The target is the molybdopterin synthase sulfur carrier subunit from Actinomycetes: MTFSACAPDRWGEGVASASLEVPGTLAPLWGEQRRAVIEFDTGAPLADFLDQAAQGHPRFARRIRDETGAVRRYVNVFIDGENARALEGLATVVPDGASVLIIQSVAGG

The starting binder is a nanobody (VHH): QVQLQESGGGLVQAGGSLRLSCAASGNSSLLKLMGWYRQAPGKEREFVAAIQTSGYTVYADSVKGRFTISRDNAKNTVYLQMNSLKPEDTAVYYCASLVKGYWGQGTQVTVSS

This is the structural model for those sequences.
Amino acid sequence: MTFSACAPDRWGEGVASASLEVPGTLAPLWGEQRRAVIEFDTGAPLADFLDQAAQGHPRFARRIRDETGAVRRYVNVFIDGENARALEGLATVVPDGASVLIIQSVAGG
Amino acid sequence: QVQLQESGGGLVQAGGSLRLSCAASGNSSLLKLMGWYRQAPGKEREFVAAIQTSGYTVYADSVKGRFTISRDNAKNTVYLQMNSLKPEDTAVYYCASLVKGYWGQGTQVTVSS
């Protein structure tokens, strides 16, 4: 096995992947899955990543974002352990190979 | 990678308090977001609380106002102060690194009425 047999991820500069993990309460709305690897365009913001992950799952999409597209206030999205709200929010670029985690909870204080 | 050691579980009467501790070691980037999950018999593991290195905290609705998560970054130790305990809080409590899903062995908390 050499470079010519490498997966598209080495040669596909336009495609990235990251894992998404969701709380168990969302799994029924997301095809009975708790975790999946999502393929998306390299350099895409979190908004596009979430759109890709929610494709075909409108009830899941509505549970994490409202009709304006904003992330609901009781929903936290972490990218490699950093809350997206502390970054660029939905404009935050999702790195290739990132671990994205959704927690449904209120911010503490 | 990451090692997590929970302590502080036990038996307590309803209305009582317990403090759980989690000593963590390993790759510091994997310790950026730490937290607690719990699992009661016959139920799925559920989120309890999480804390970032910065001190930012997140709580499940069921525990907010009763539980407080904190951390000592110098000791890499995360704490869960559990007040006003209810029988419904009975579970095995797991410390977790939430960056990549590392888990401790769990500590039993039993709240009697």
């Amino acid at each position: 096995m050499t470079f010519s047999a490498c997966a598209p991820d080495r040669w596909g500069e336009g495609v990235a992947s990251a894992s998404l993990e969701v709380p168990g309460t969302l799994a029924p709305l997301w095809g009975e899955q708790r975790r999946a690897v999502i393929e998306f365009d390299t350099g895409a913001p979190l908004a596009d990543f979430l759109d890709q992950a929610a494709q075909g799952h409108p009830r899941f999409a509505r549970r994490i974002r409202d009709e304006t597209g904003a992330v609901r206030r009781y929903v936290n999205v972490f990218i490699d352990g950093e809350n997206a709200r502390a970054l660029e929010g939905l404009a935050t670029v999702v790195p290739d190979g990132a671990s994205v985690l959704i927690i449904q909870s209120v911010a503490g204080g | 990678q990451v090692q997590l050691q929970e302590s502080g579980g036990g038996l307590v009467q309803a209305g009582g308090s317990l403090r759980l501790s989690c000593a963590a070691s390993g790759n510091s980037s994997l310790l950026k977001l730490m937290g607690w999950y719990r699992q009661a018999p016959g139920k799925e593991r559920e989120f309890v609380a999480a804390i970032q290195t910065s001190g930012y905290t997140v709580y499940a609705d069921s525990v907010k106002g009763r539980f407080t998560i904190s951390r000592d970054n110098a000791k890499n130790t995360v704490y869960l102060q559990m007040n006003s305990l209810k029988p419904e809080d009975t579970a095995v409590y797991y410390c977790a690194s939430l960056v990549k899903g590392y888990w401790g062995q769990g500590t039993q908390v039993t709240v009697s009425s």

The site comprises target strand residues N76, F78, S99, L101, I103 and Q104, with loop residues D80 to N83, S105 and V106. At the outset, binder L33, F47 and L98 meet the hydrophobic target residues F78, I103 and L101, respectively, while binder K32 forms a salt bridge with target E82. Numbering is sequential along each chain and follows no antibody scheme.

All structures and binding outcomes here are computed predictions, not laboratory measurements. Each step mutates the parent sequence, meaning the best design so far, and is compared with it.

## Step 1: L98→V

Binder L98, in CDR3, rests against target L101. With valine in its place, predicted affinity is lower, and leucine stays. The variant has no reliably modelled pose, perhaps because the shorter side chain reaches the hydrophobic surface poorly.

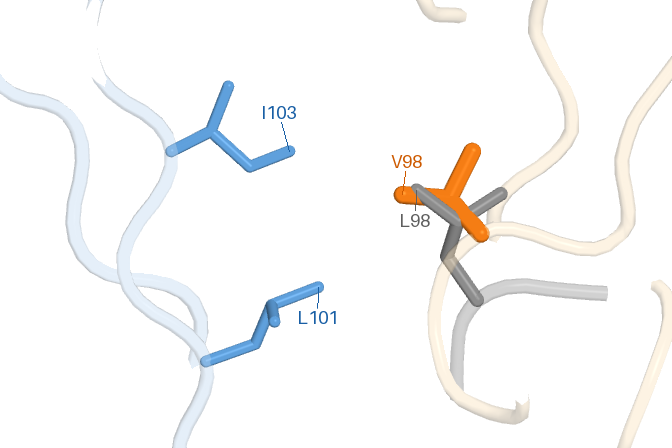
L98→V near target L101 and I103, with the old side chain gray, the new one orange and target residues blue. Only one of the repeated predictions is pictured each time, with dashes for its possible hydrogen bonds; the discussion ignores those that don't recur across predictions.

## Step 2: Y59→F

This mutation removes the hydroxyl from binder Y59, a CDR2 residue touching target G108. Predicted binding is essentially unchanged, and the mutation is not adopted. Phenylalanine keeps that contact and makes a backbone hydrogen bond to target S105, suggesting that the hydroxyl contributes little.

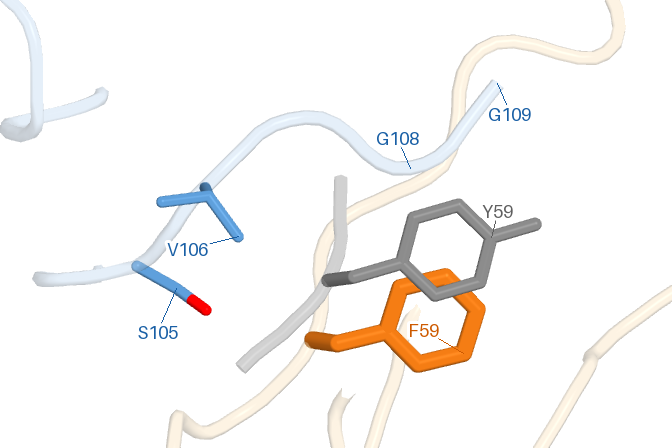
Y59→F with target S105, V106, G108 and G109.

## Step 3: L33→M

In CDR1, binder L33 lies against target F78 and G81. Methionine comes out behind in the prediction and is discarded. No dependable pose emerges; a flexible, unbranched chain may fill this space less well than leucine.

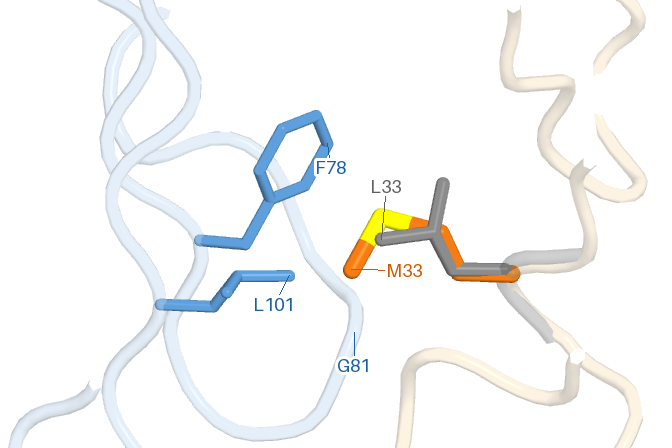
L33→M, overlaid on the earlier pose, beside target F78, G81 and L101.

## Step 4: V58→L

Binder V58, in CDR2, contacts target N76 and S105. Lengthening it to leucine makes predicted affinity much higher, and this variant becomes the parent sequence.

L58 retains both contacts and also reaches target F78, so the extra carbon probably helps bury the aromatic ring. Elsewhere, binder K32 gains a hydrogen bond to the backbone of target D80 and settles against target G81 and E82.

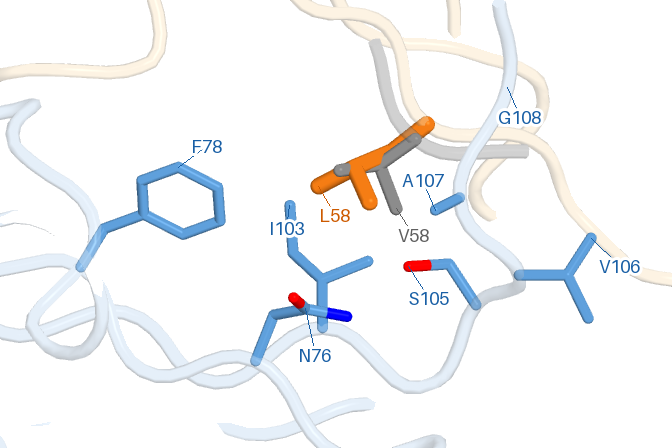
V58→L among target residues including N76, F78, I103 and S105.

## Step 5: V99→K

Lysine replaces binder V99, the CDR3 residue next to target D80. Predicted binding is sharply reduced, so valine remains. Although a salt bridge might seem available, the complex cannot be modelled with confidence. The position may need a compact side chain more than a complementary charge.

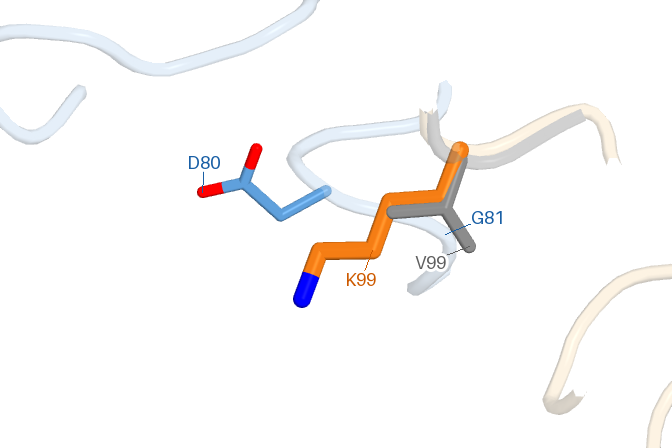
V99→K, overlaid on the earlier pose, with target D80 and G81.

## Step 6: S29→F

Binder S29, in CDR1, has no persistent contact with the target. Phenylalanine improves predicted binding and is carried forward alongside L58.

The ring lies against target D80, and binder V99 gains a backbone hydrogen bond to target S99, although binder K32 loses contact with target G81. The larger side chain plausibly extends the interface to a surface that serine cannot reach.

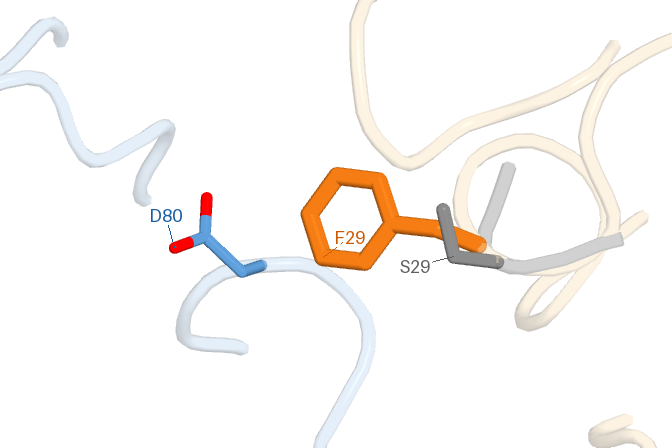
S29→F beside target D80.

## Step 7: F29→K

Binder F29, now touching target D80, is exchanged for lysine. The variant falls far behind in the prediction, and phenylalanine is kept. Lysine finds no lasting partner, and the hydrogen bond from binder V99 to target S99 disappears. Covering this aspartate appears more useful than placing a positive charge nearby.

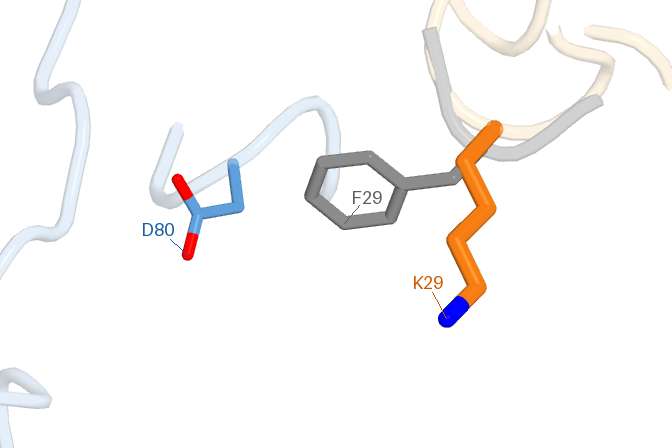
F29→K beside target D80.

## Step 8: Q52→F

In CDR2, binder Q52 touches target F78 and hydrogen-bonds to the backbone of target G81. Predicted affinity is much lower with phenylalanine, which is rejected. The variant's placement is uncertain, but its ring cannot supply glutamine's hydrogen bond and may crowd the target loop.

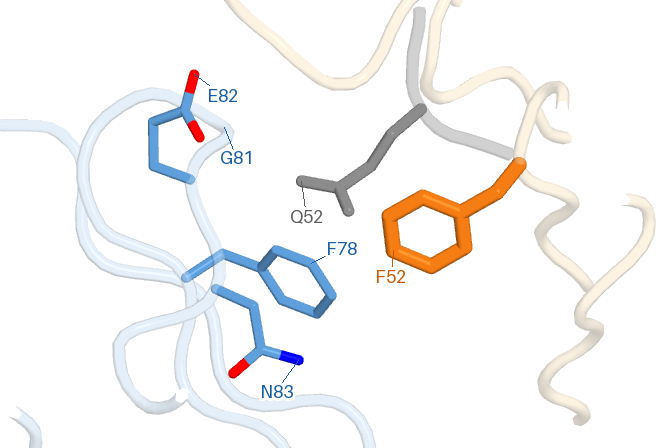
Q52→F with target F78, G81, E82 and N83.

## Step 9: L33→V

Valine shortens binder L33, the neighbour of target F78 and G81. Predicted binding is greatly reduced, leaving the parent sequence as it is. No convincing pose is found. Since methionine also does worse, leucine's particular shape seems to matter beyond its hydrophobicity.

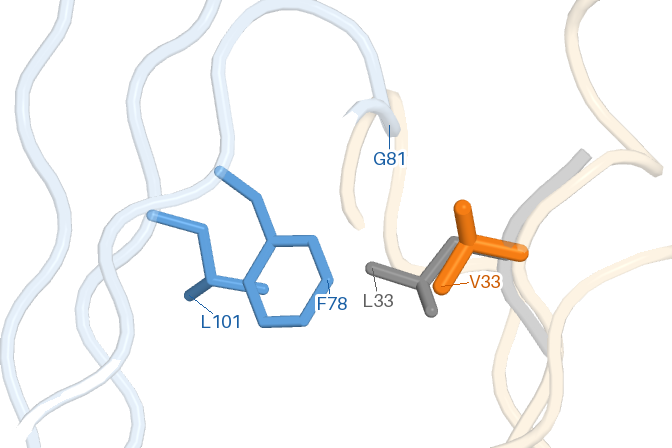
L33→V, overlaid on the earlier pose, near target F78, G81 and L101.

## Step 10: A50→N

Binder A50, in CDR2, only grazes target I103. Asparagine comes out far behind in the prediction, so alanine is retained. The binding geometry is unresolved; a larger, polar group is probably hard to accommodate beside this hydrophobic surface.

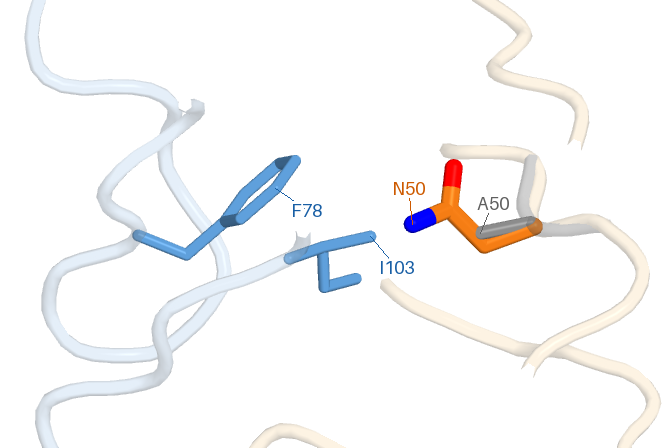
A50→N, overlaid on the earlier pose, with target F78 and I103.

## Step 11: Q52→Y

Tyrosine takes the place of binder Q52, which meets target F78 and the G81 backbone. Predicted affinity is far lower, and glutamine stays. As with phenylalanine, no trustworthy pose results, suggesting that a hydroxyl cannot make a bulky ring substitute for the flexible amide.

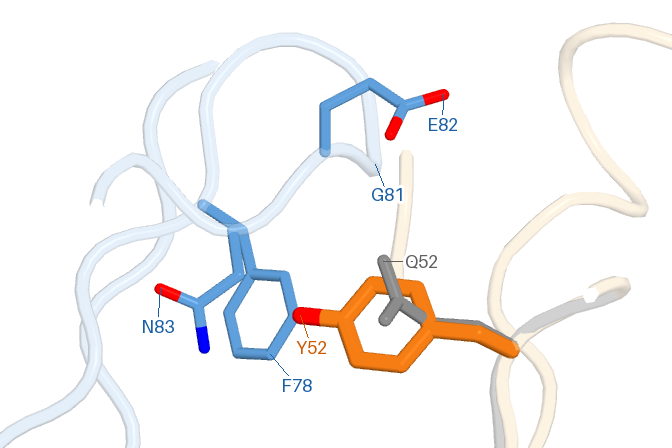
Q52→Y, overlaid on the earlier pose, near target F78, G81, E82 and N83.

## Step 12: L98→A

Binder L98, in contact with target L101, is trimmed to alanine. This strongly reduces predicted binding and is not kept. Alanine scarcely reaches L101, and binder V99 loses its backbone hydrogen bond to target S99. Leucine may therefore both cover the target strand and steady CDR3.

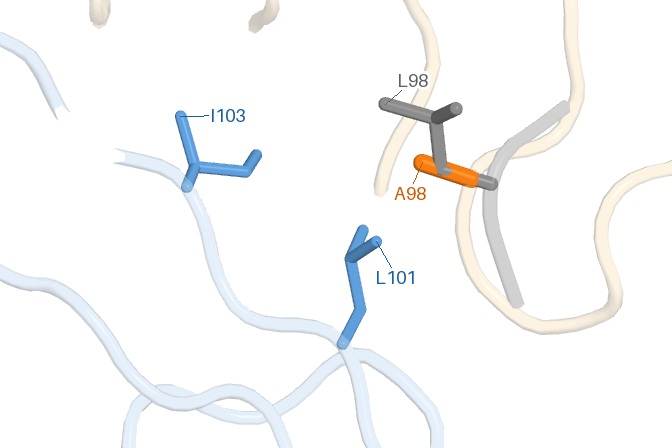
L98→A with target L101 and I103.

## Step 13: Y56→F

Binder Y56, in CDR2, brushes target N83 and A107. Phenylalanine comes out about level in the prediction, so the parent sequence keeps tyrosine. The same marginal contacts persist, implying little role for the hydroxyl.

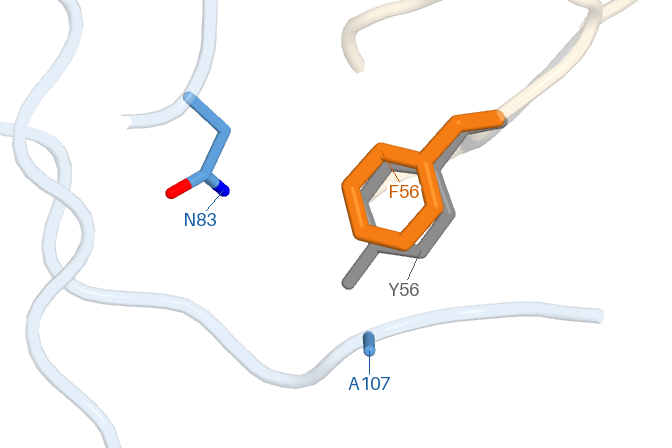
Y56→F near target N83 and A107.

## Step 14: L58→H

In the current parent sequence, binder L58 sits against target N76, F78 and A107. Histidine gives much lower predicted affinity and is dropped. Of those contacts only F78 remains, and binder Q52 loses its hydrogen bond to target G81. A flat, polar ring seems to fit poorly where leucine fits well.

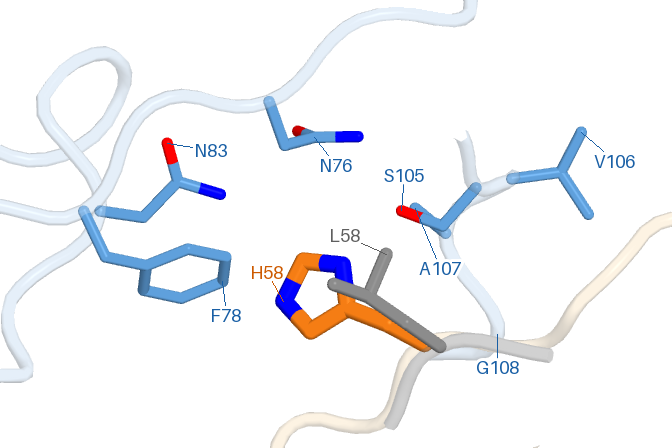
L58→H among target residues including N76, F78 and A107.

## Step 15: L58→G

Glycine removes the side chain with which binder L58 meets target N76, F78 and A107. Predicted binding is severely reduced, and leucine remains. The model settles on no reliable arrangement, consistent with a need for nonpolar bulk here, though added backbone flexibility could also contribute.

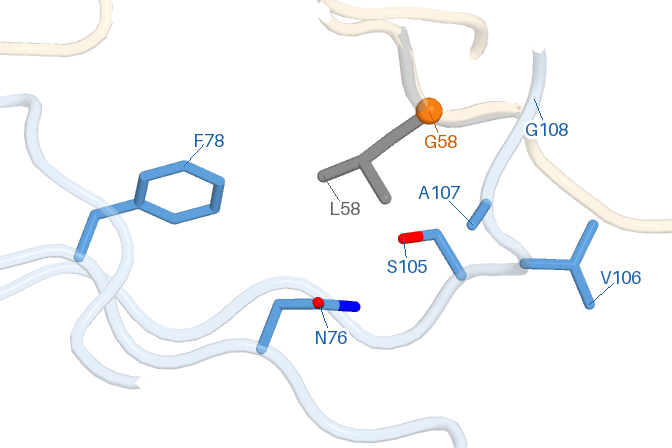
L58→G, overlaid on the earlier pose, with target residues including N76, F78 and A107.

## Step 16: Y56→T

Threonine replaces binder Y56, which makes only glancing contact with target N83 and A107. The variant comes out far ahead in the prediction and becomes the parent sequence.

T56 itself has no consistent target contact. Instead, binder Q52 gains a hydrogen bond to target E82, binder L58 reaches target I103, and binder framework residue D61 forms a backbone-to-backbone hydrogen bond with target S105. Because phenylalanine makes little difference, the benefit may come from removing the ring, letting neighbouring residues sit closer.

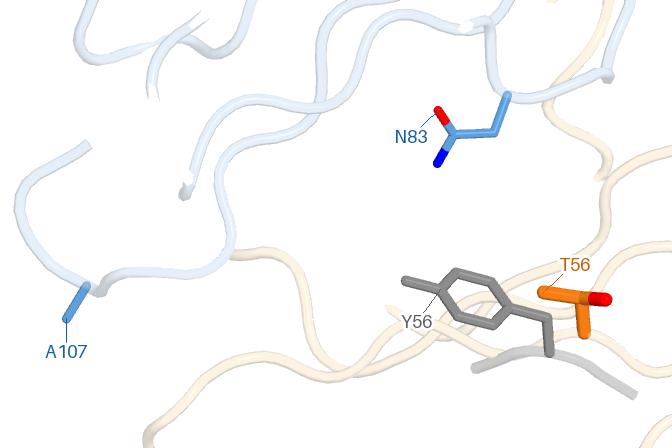
Y56→T near target N83 and A107.

## Step 17: L98→N

Binder L98, still against target L101, becomes the similarly sized but polar asparagine. Predicted affinity is much lower, and the mutation is discarded. The L101 contact survives, so contacts alone do not explain the result. Burying an amide against a hydrophobic residue is a plausible cost.

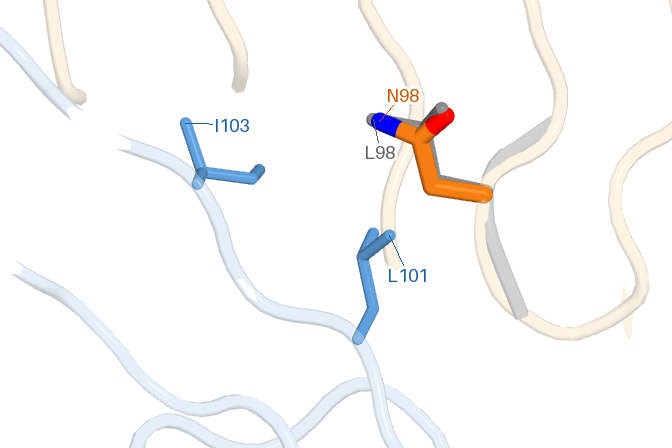
L98→N with target L101 and I103.

## Step 18: L98→Y

Tyrosine introduces an aromatic ring where binder L98 meets target L101. Predicted binding is greatly reduced, and the parent sequence stands.

Y98 still touches L101. In the binder framework, Y37 gains a hydrogen bond to target E21 and E44 a salt bridge with target R34, but binder R45 also approaches that like-charged arginine. The hydrogen bonds from binder Q52 to target E82 and from binder D61 to target S105 are lost, suggesting that the ring shifts the whole nanobody.

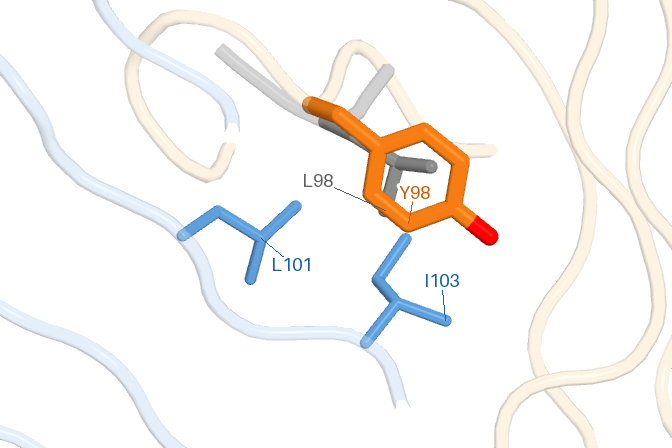
L98→Y with target L101 and I103.

## The final design and what the target favors

The best design overall is that of step 16, carrying S29→F/Y56→T/V58→L: QVQLQESGGGLVQAGGSLRLSCAASGNSFLLKLMGWYRQAPGKEREFVAAIQTSGTTLYADSVKGRFTISRDNAKNTVYLQMNSLKPEDTAVYYCASLVKGYWGQGTQVTVSS

Its predicted affinity is much higher than that of the starting binder, and its interface is modelled with confidence.

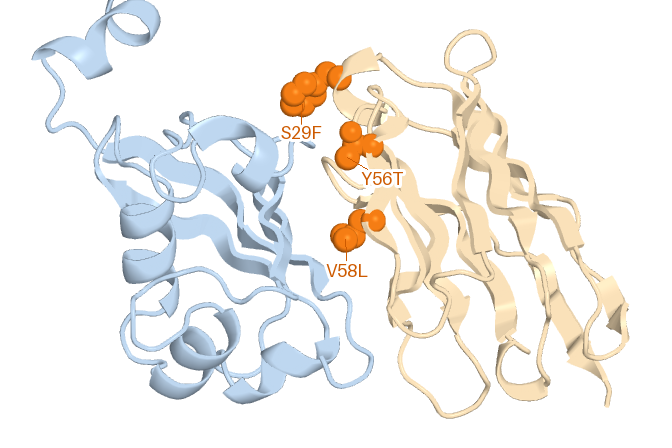
The final complex, with the target pale blue, the binder pale orange and side chains differing from the start as orange spheres.

The predictions favor closely fitted hydrophobic side chains over target F78, L101 and I103. Leucine outperforms every alternative tried at binder positions 33, 58 and 98, whether smaller, longer or more polar. Binder F47 also covers this surface, although it is never varied.

Along the target loop from D80 to E82, the favored binder places F29 and V99 against D80, while its K32 and Q52 hydrogen-bond to the loop backbone and engage E82. Threonine is preferred to an aromatic residue at binder position 56, apparently because it lets other contacts form, including the backbone bond between binder D61 and target S105.

On the binder, the predictions argue against aromatic rings at 52, asparagine in place of the small alanine at 50, and lysine at 29 or 99, despite the acidic target residue nearby.